# Designing a nanobody against a bacterial DUF2384 domain-containing protein

Target, a bacterial DUF2384 domain-containing protein: MASFPQLLNRLYEGEVVDTADLARVSAAHPRSVLRWRVNNATPRRQTEERLLELRAVVDLTRDVMRDDAARSWMRAPNPDLGYEKPLDLVATGQYKRVIDLLLALSEGVTT

Starting nanobody, numbered sequentially along the chain: DVQLVESGGGLVQPGGSLRLSCAASGRTFFIIAMGWFRQAPGKEREFIGAIIVAVDIPYYALSEKGRFTISRDNSKNTLYLQMNSLRPEDTAVYYCAANYGIRLRSTNKVYWGQGTLVTVSS

Modelled complex:
Amino acid sequence: MASFPQLLNRLYEGEVVDTADLARVSAAHPRSVLRWRVNNATPRRQTEERLLELRAVVDLTRDVMRDDAARSWMRAPNPDLGYEKPLDLVATGQYKRVIDLLLALSEGVTT
Amino acid sequence: DVQLVESGGGLVQPGGSLRLSCAASGRTFFIIAMGWFRQAPGKEREFIGAIIVAVDIPYYALSEKGRFTISRDNSKNTLYLQMNSLRPEDTAVYYCAANYGIRLRSTNKVYWGQGTLVTVSS
Repeated sequence: MASFPQLLNRLYEGEVVDTADLARVSAAHPRSVLRWRVNNATPRRQTEERLLELRAVVDLTRDVMRDDAARSWMRAPNPDLGYEKPLDLVATGQYKRVIDLLLALSEGVTT
Repeated sequence: DVQLVESGGGLVQPGGSLRLSCAASGRTFFIIAMGWFRQAPGKEREFIGAIIVAVDIPYYALSEKGRFTISRDNSKNTLYLQMNSLRPEDTAVYYCAANYGIRLRSTNKVYWGQGTLVTVSS
């Protein structure tokens, strides 16, 4: 029922992404993102799906590294992603490539 | 807090199949991953695989060879483990787990069910 406000609050945690990032990933205007937060508005299903994809990436990134590192990592060209930025890949629908890399980082353990 | 209840265990013949279920309730919104472990008598608990809840992407232990499939029904908040081509070596207590992080292999901050027994025997 109120799951979308929780999704938005979750996305802002740790300041890994900001309103401009949410707008870009969801293909929405920044003022629409602000209205969702203030007015409890519910976006279209496609928009929510894009934000769920971003949540998965952000949650995984924050689990692998500190929040300040996660913010930088999302915006830096990555050799393991063909020098694409992780956030750009999420915005273009290629979030699974980023998830695969994050899972490899989590599983590449010496313990 | 999250509560996990497994079901679907029982006695099955070698070569058979079984589907385990895990119903989740409570504060489930913050769960990042749900997964399956098993523990055979006298052995350490073994990771089987998990699913990233927000996007329903499963991943498996490197030792897993494709006999088991993890899926989830979001409308019922239920995780499944489909086990095929069962062998006596699969006899174990199977545990559902949920975590607010992706590291279900870590025991830190993991919510566990009570387990369901699977016995593979003639």

All structures and binding effects here are computed predictions, not measurements.

## CDR1 and CDR3 near target R10, R55 and D63

The first candidate changes the binder by F29L+R103Y, and predicted binding is impaired. In CDR1, F29 rests against target Q6, L7 and R55 and makes a backbone hydrogen bond to R55. Leucine reaches only target A2 and Q6. In CDR3, R103 grazes target D63 and V64, whereas tyrosine lies against target S106. Binder Y59 also picks up target T111. The lost CDR1 contacts may outweigh these gains, but the edits cannot be separated here. The starting design stays.

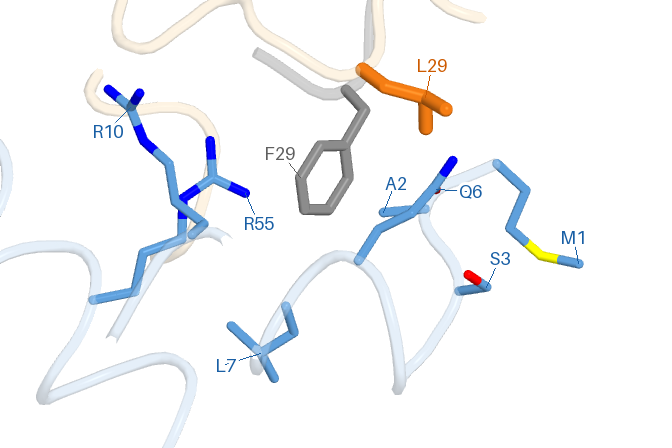
F29L, with the old side chain in gray, the new one in orange and target residues, including Q6, L7 and R55, in blue. Dashes in these pictures mark polar contacts in a single prediction; the text follows the consensus of the predictions, so the two can differ.

The predicted effect of Y100G on binding is positive. This CDR3 tyrosine only brushes target R10, and glycine is just as marginal against target D63. Binder F30 even loses its packing against target R10, so the contacts don't explain the gain. Perhaps glycine lets the loop settle more comfortably. This becomes the best design so far.

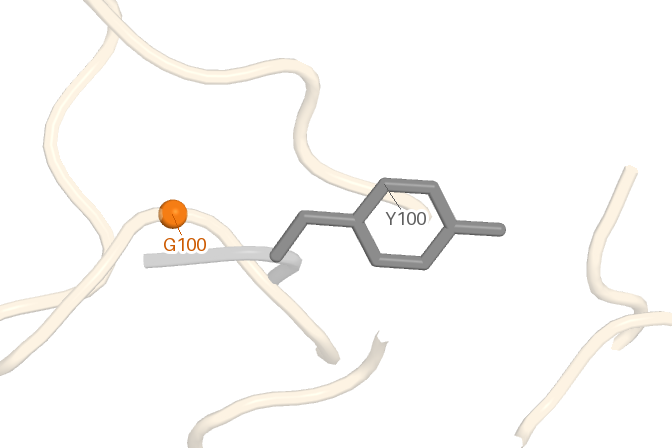
Y100G, with the old binder superimposed on the new pose and no target residue near enough to draw.

With F29L alone, the modelled interaction suffers badly. F29 sits among target Q6, L7, R10 and R55, while the leucine variant cannot be placed reliably on the target. A flat aromatic ring can cover both aliphatic and arginine side chains, which the smaller, branched leucine probably does less well. F29 stays.

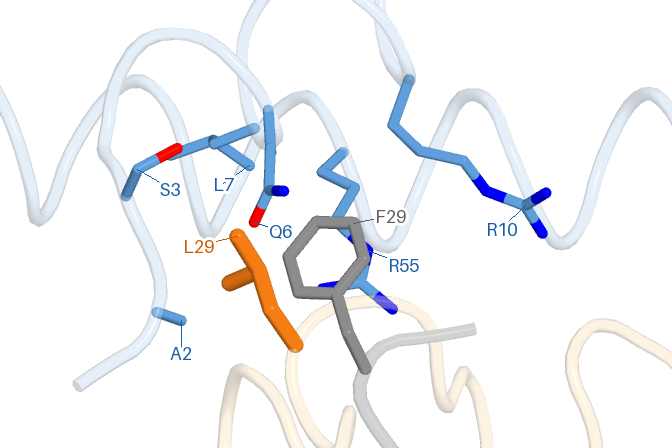
F29L beside target Q6, L7, R10 and R55.

Changing CDR3 by G101S+S106R weakens predicted binding. Position 101 gives up a faint contact with target D63, and binder position 106 has no lasting partner before or after. Elsewhere, binder F29 loses target R10, and binder I102 loses both target L103 and its backbone hydrogen bond to target D63. That suggests a shifted loop, though either edit could be responsible. The pair is dropped.

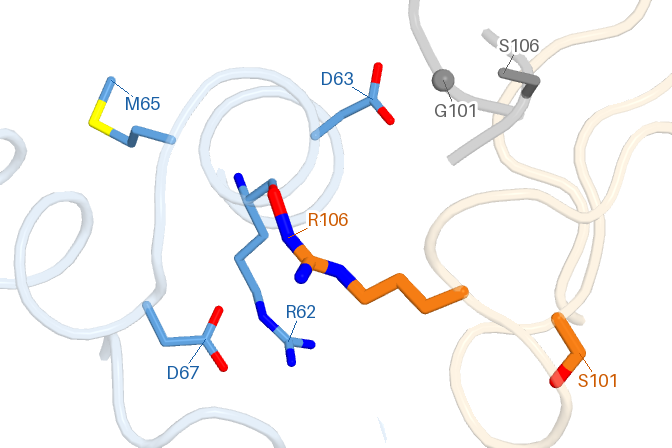
G101S+S106R near target R62, D63, M65 and D67, with the old binder superimposed on the new pose.

The computed effect of L104G is strongly negative. Binder L104 has no consistent target contact at this stage, yet the glycine variant yields no trustworthy complex. Lost contacts cannot account for that. The side chain may support the shape of CDR3, which glycine would loosen. L104 is retained.

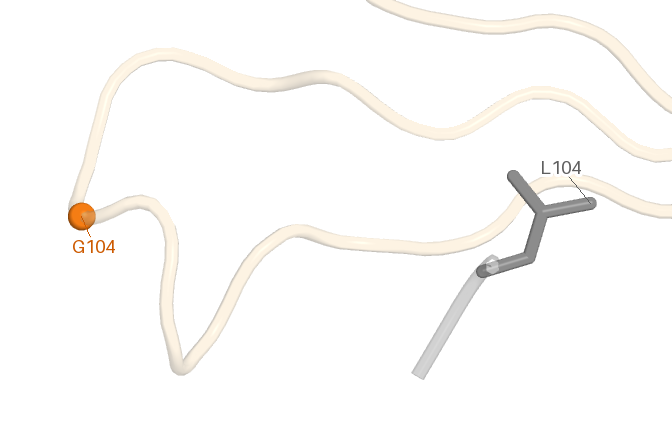
L104G, with the variant superimposed on the earlier pose and no target residue within drawing range.

The interaction between the target and the F29M variant is predicted to suffer. Methionine keeps the backbone hydrogen bond to target R55 and touches target A2 and Q6, but gives up the ring's packing against L7, R10 and R55. New hydrogen bonds, from the binder I31 backbone to target R55 and from binder R103 to the target E107 backbone, apparently don't compensate. Hydrophobicity alone seems insufficient here, and phenylalanine remains.

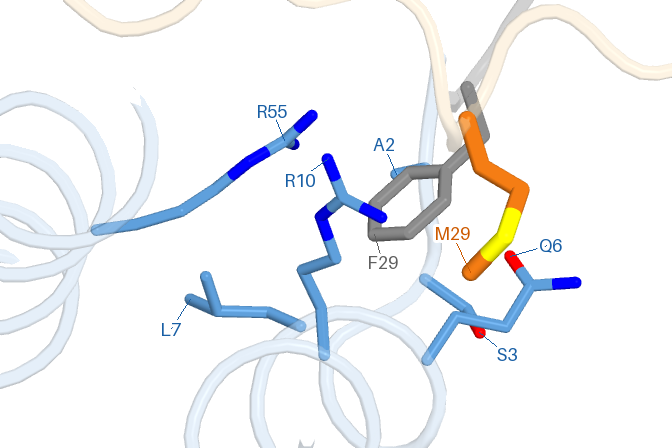
F29M among target A2, Q6, L7, R10 and R55.

The next candidate carries F30D+R103L, and predicted binding is enhanced. Binder F30 only skims target R10 and R55, whereas aspartate forms a salt bridge with R10. In CDR3, R103 has glancing contacts with target S106 and E107, and leucine has no regular partner. Pairing an acid with the target's arginine is the plausible benefit, although neither edit is tested alone. Both are carried forward.

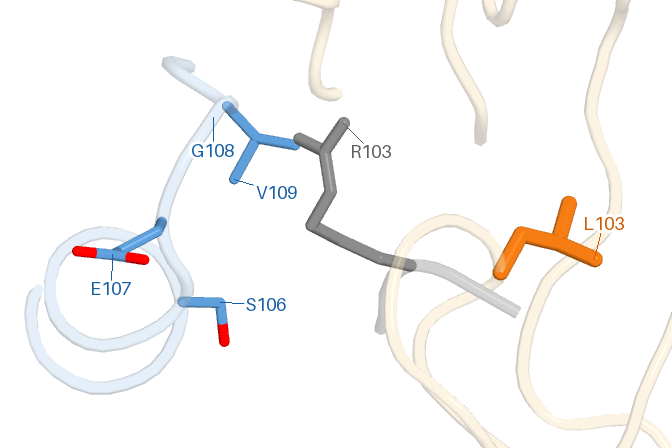
R103L near target S106, E107, G108 and V109.

## The helical surface around target D59, L60 and D63

The effect of I52R+I102K on modelled binding is sharply negative. I52 in CDR2 and I102 in CDR3 both lean on target L60. I102 also meets target L103 and hydrogen-bonds through its backbone to target D63. The variant has no dependable binding mode to inspect. Burying positive charges against leucines is probably costly, though each edit's share is unknown. Both isoleucines stay.

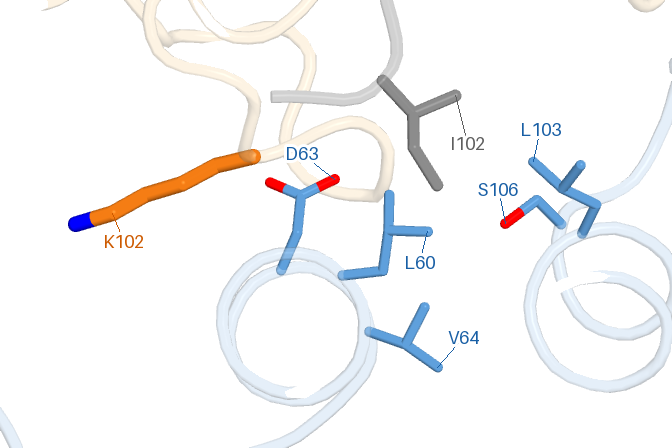
I102K near target L60, D63, V64 and L103, with the variant superimposed on the earlier pose.

The predicted interaction suffers with I32H. In CDR1, I32 rests on target D59, while histidine contacts and hydrogen-bonds to both target R55 and D59. Binder I102 also gains target D59, and binder L103 gains target L60 and a backbone hydrogen bond to target D63. However, binder F29 loses target L7 and R55, including its backbone bond. Histidine may compete with F29 for R55, so its new bonds come at a price. The edit is discarded.

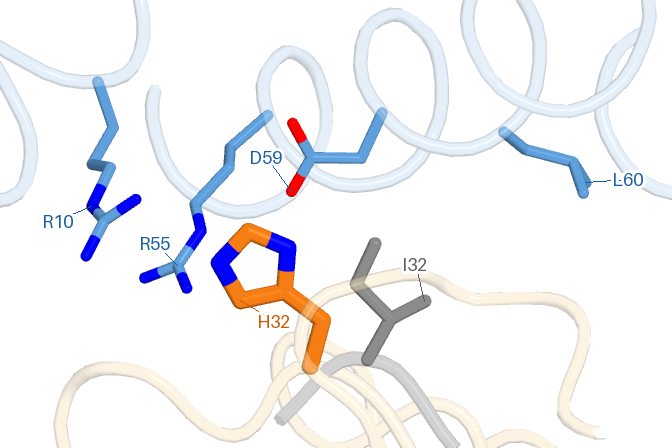
I32H beside target R10, R55, D59 and L60.

Changing the binder by S106R alone improves predicted binding. The CDR3 serine hardly reaches target D63, but the longer arginine hydrogen-bonds to that residue's backbone, and its charge may suit the acidic neighbourhood. This points to G101S as the liability in the earlier pair, although the rest of the binder has changed since. S106R joins the best design so far.

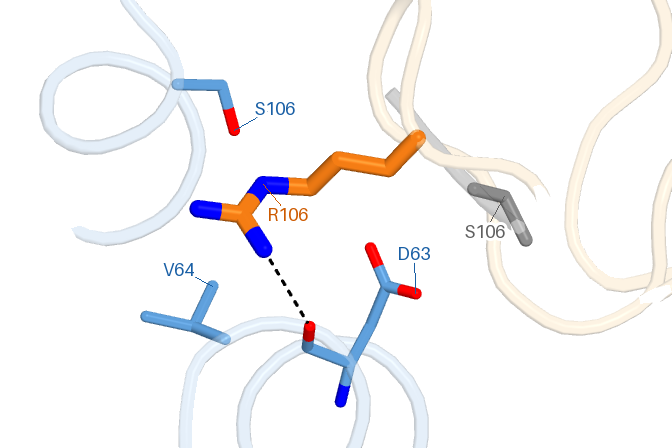
Binder S106R with target D63, V64 and S106.

## CDR2 and its neighbouring loops

The expected effect of I31F+I57L on binding is positive. CDR1 position 31 remains at the fringe of target R55, and CDR2 position 57 still lies against target K96 and I99. The differences appear elsewhere: framework F47 gains target V109, and binder I52 trades target L103 for target L60 and I99. The hydrophobic surfaces may fit together better, but neither edit can be credited individually. Both are kept.

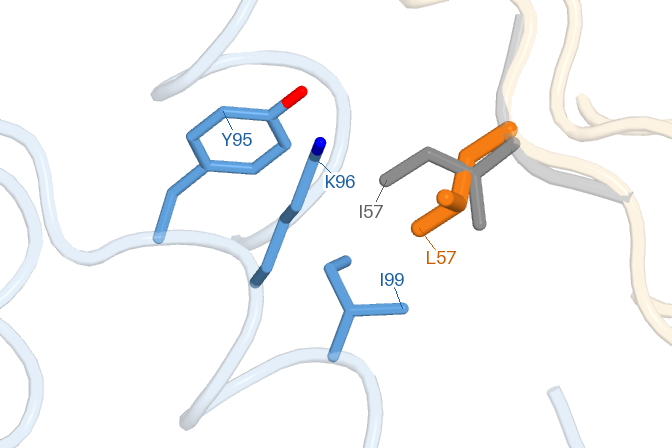
I57L against target Y95, K96 and I99.

With A54M+G101K, the computed interaction suffers heavily. In CDR2, A54 lightly touches target L52, R55 and A56, and methionine presses against R55. In CDR3, lysine lies against target D63, which glycine only brushes, while binder N108 loses its hydrogen bond to D63. Long side chains may crowd these sites, even when the charge looks complementary. Neither edit is adopted.

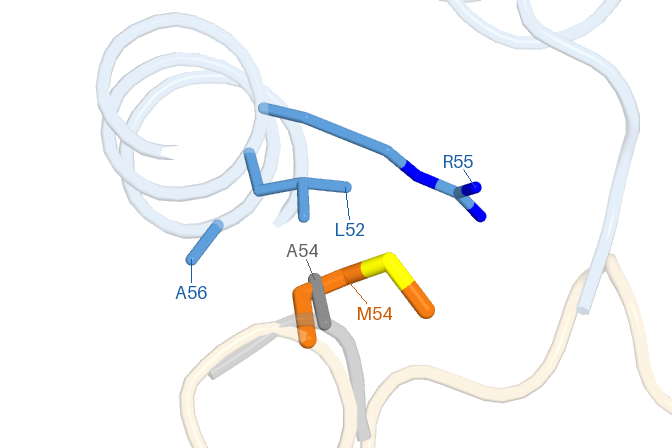
A54M next to target L52, R55 and A56.

Another candidate combines F29L+G101S, and predicted binding is severely impaired. F29 spans target A2, Q6, L7, R10 and R55, but leucine retains only A2 and loses the backbone bond to R55. Binder S101 gains a backbone hydrogen bond to target D63, yet binder R105 loses its packing there and its bond to the D63 backbone. Binder I52 also leaves target L60. The result fits the earlier losses involving each edit, and both are rejected.

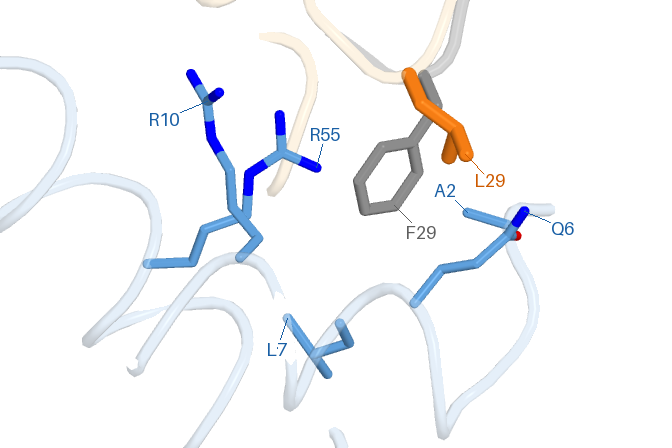
F29L with target A2, Q6, L7, R10 and R55.

## The target's C-terminal helix and tail

The predicted effect of L104F is roughly neutral. Binder L104 now contacts target V109, while phenylalanine finds no stable partner. Binder R105 also loses its hydrogen bond, packing and salt bridge with target D63, so the contacts don't explain the even result. Set beside L104G, it suggests that bulk at this position matters more than a particular contact. The best design so far keeps leucine.

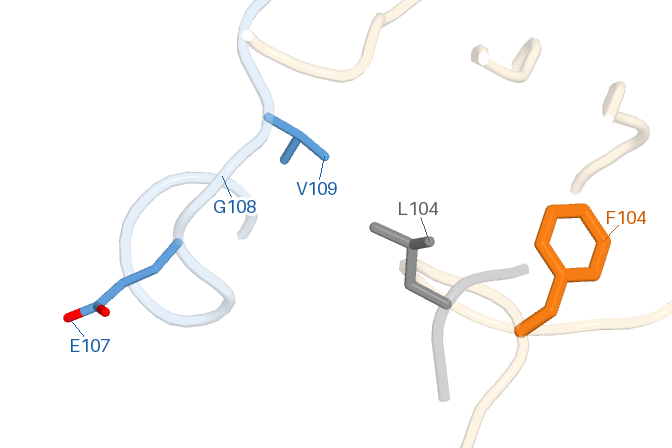
L104F near target E107, G108 and V109.

The interaction with the Y59W+N108F variant is expected to suffer. In CDR2, tryptophan covers target L103, V109 and T111, just as tyrosine does. In CDR3, phenylalanine replaces the N108 hydrogen bond to target D63 with nonpolar contact, generally a poor trade beside a carboxylate. Target L60 gains binder I32 but loses binder I52 and I102. Either larger ring could cause that rearrangement, and neither is kept.

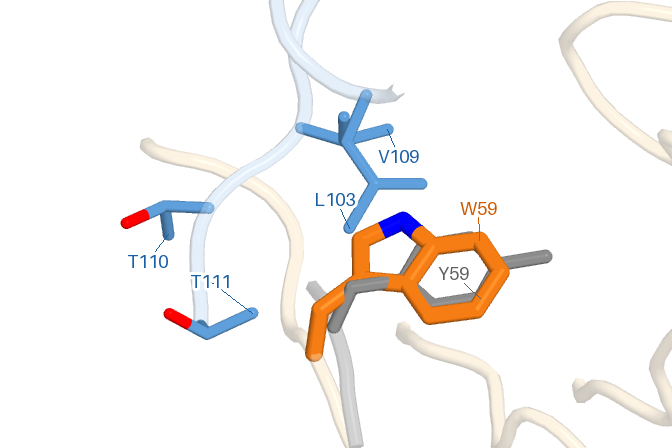
Y59W against target L103, V109, T110 and T111.

The modelled effect of V55N+G101H is negative. In CDR2, V55 nestles among target E53, A56 and Y95, and asparagine exchanges that packing for a hydrogen bond to Y95. Histidine loses glycine's faint contact with target D63. Binder I32, I52 and A54 gain target D63, A56 and R55 respectively, but binder L57 loses target K96, and binder I102 loses its backbone bond to D63. Poorer nonpolar fit, a disturbed CDR3 or both could be responsible. The edits are dropped.

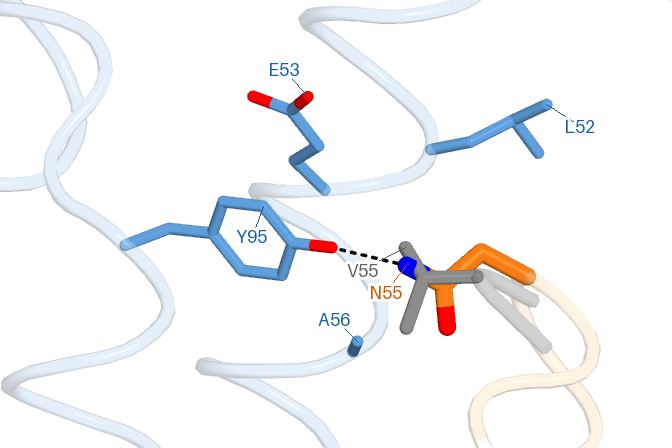
V55N among target L52, E53, A56 and Y95.

## The whole interface

The best design overall carries F30D+I31F+I57L+Y100G+R103L+S106R. It is predicted to bind far better than the starting nanobody, and its interface is modelled with confidence.

Final sequence: DVQLVESGGGLVQPGGSLRLSCAASGRTFDFIAMGWFRQAPGKEREFIGAIIVAVDLPYYALSEKGRFTISRDNSKNTLYLQMNSLRPEDTAVYYCAANGGILLRRTNKVYWGQGTLVTVSS

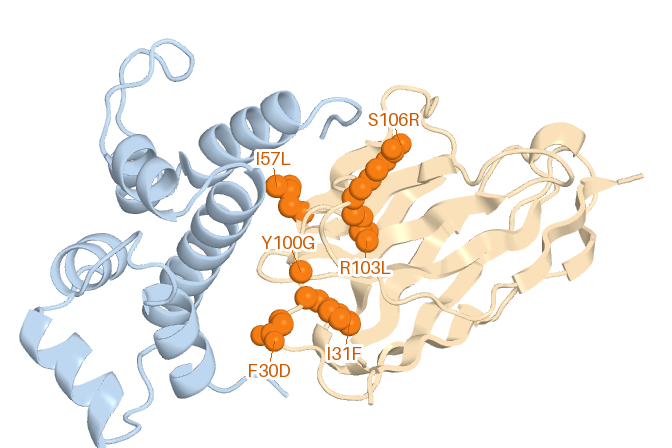
The final complex, with the target in pale blue, the binder in pale orange and side chains that differ from the start as orange spheres.

In CDR1, the predictions favor phenylalanine at 29, spread across target A2, Q6, L7, R10 and R55. Leucine and methionine both fall short. Beside it, the favored design has an acid at 30 for target R10 and isoleucine at 32 against target D59.

In CDR2, they favor aliphatic side chains: I52 against target L60 and I99, V55 against target E53, A56 and Y95, and L57 against target K96 and I99. Binder Y59 and framework F47 meet the target's tail at V109, while framework Y60 and L62 pair backbone to backbone with target T110 and G108.

In CDR3, they favor nonpolar I102 against target L60, with target D63 held by the I102 backbone, R105 and N108. Glycines at binder 100 and 101 and a bulky residue at 104 appear to support this arrangement. Arginine at binder 106 is also favored, although its bond to D63 is absent from the final model.

The predictions argue against charges at binder 52 and 102 together, glycine at 104 and larger residues at 101, though those are only tried alongside other edits. They also disfavor new hydrogen bonds gained at the expense of binder F29's packing.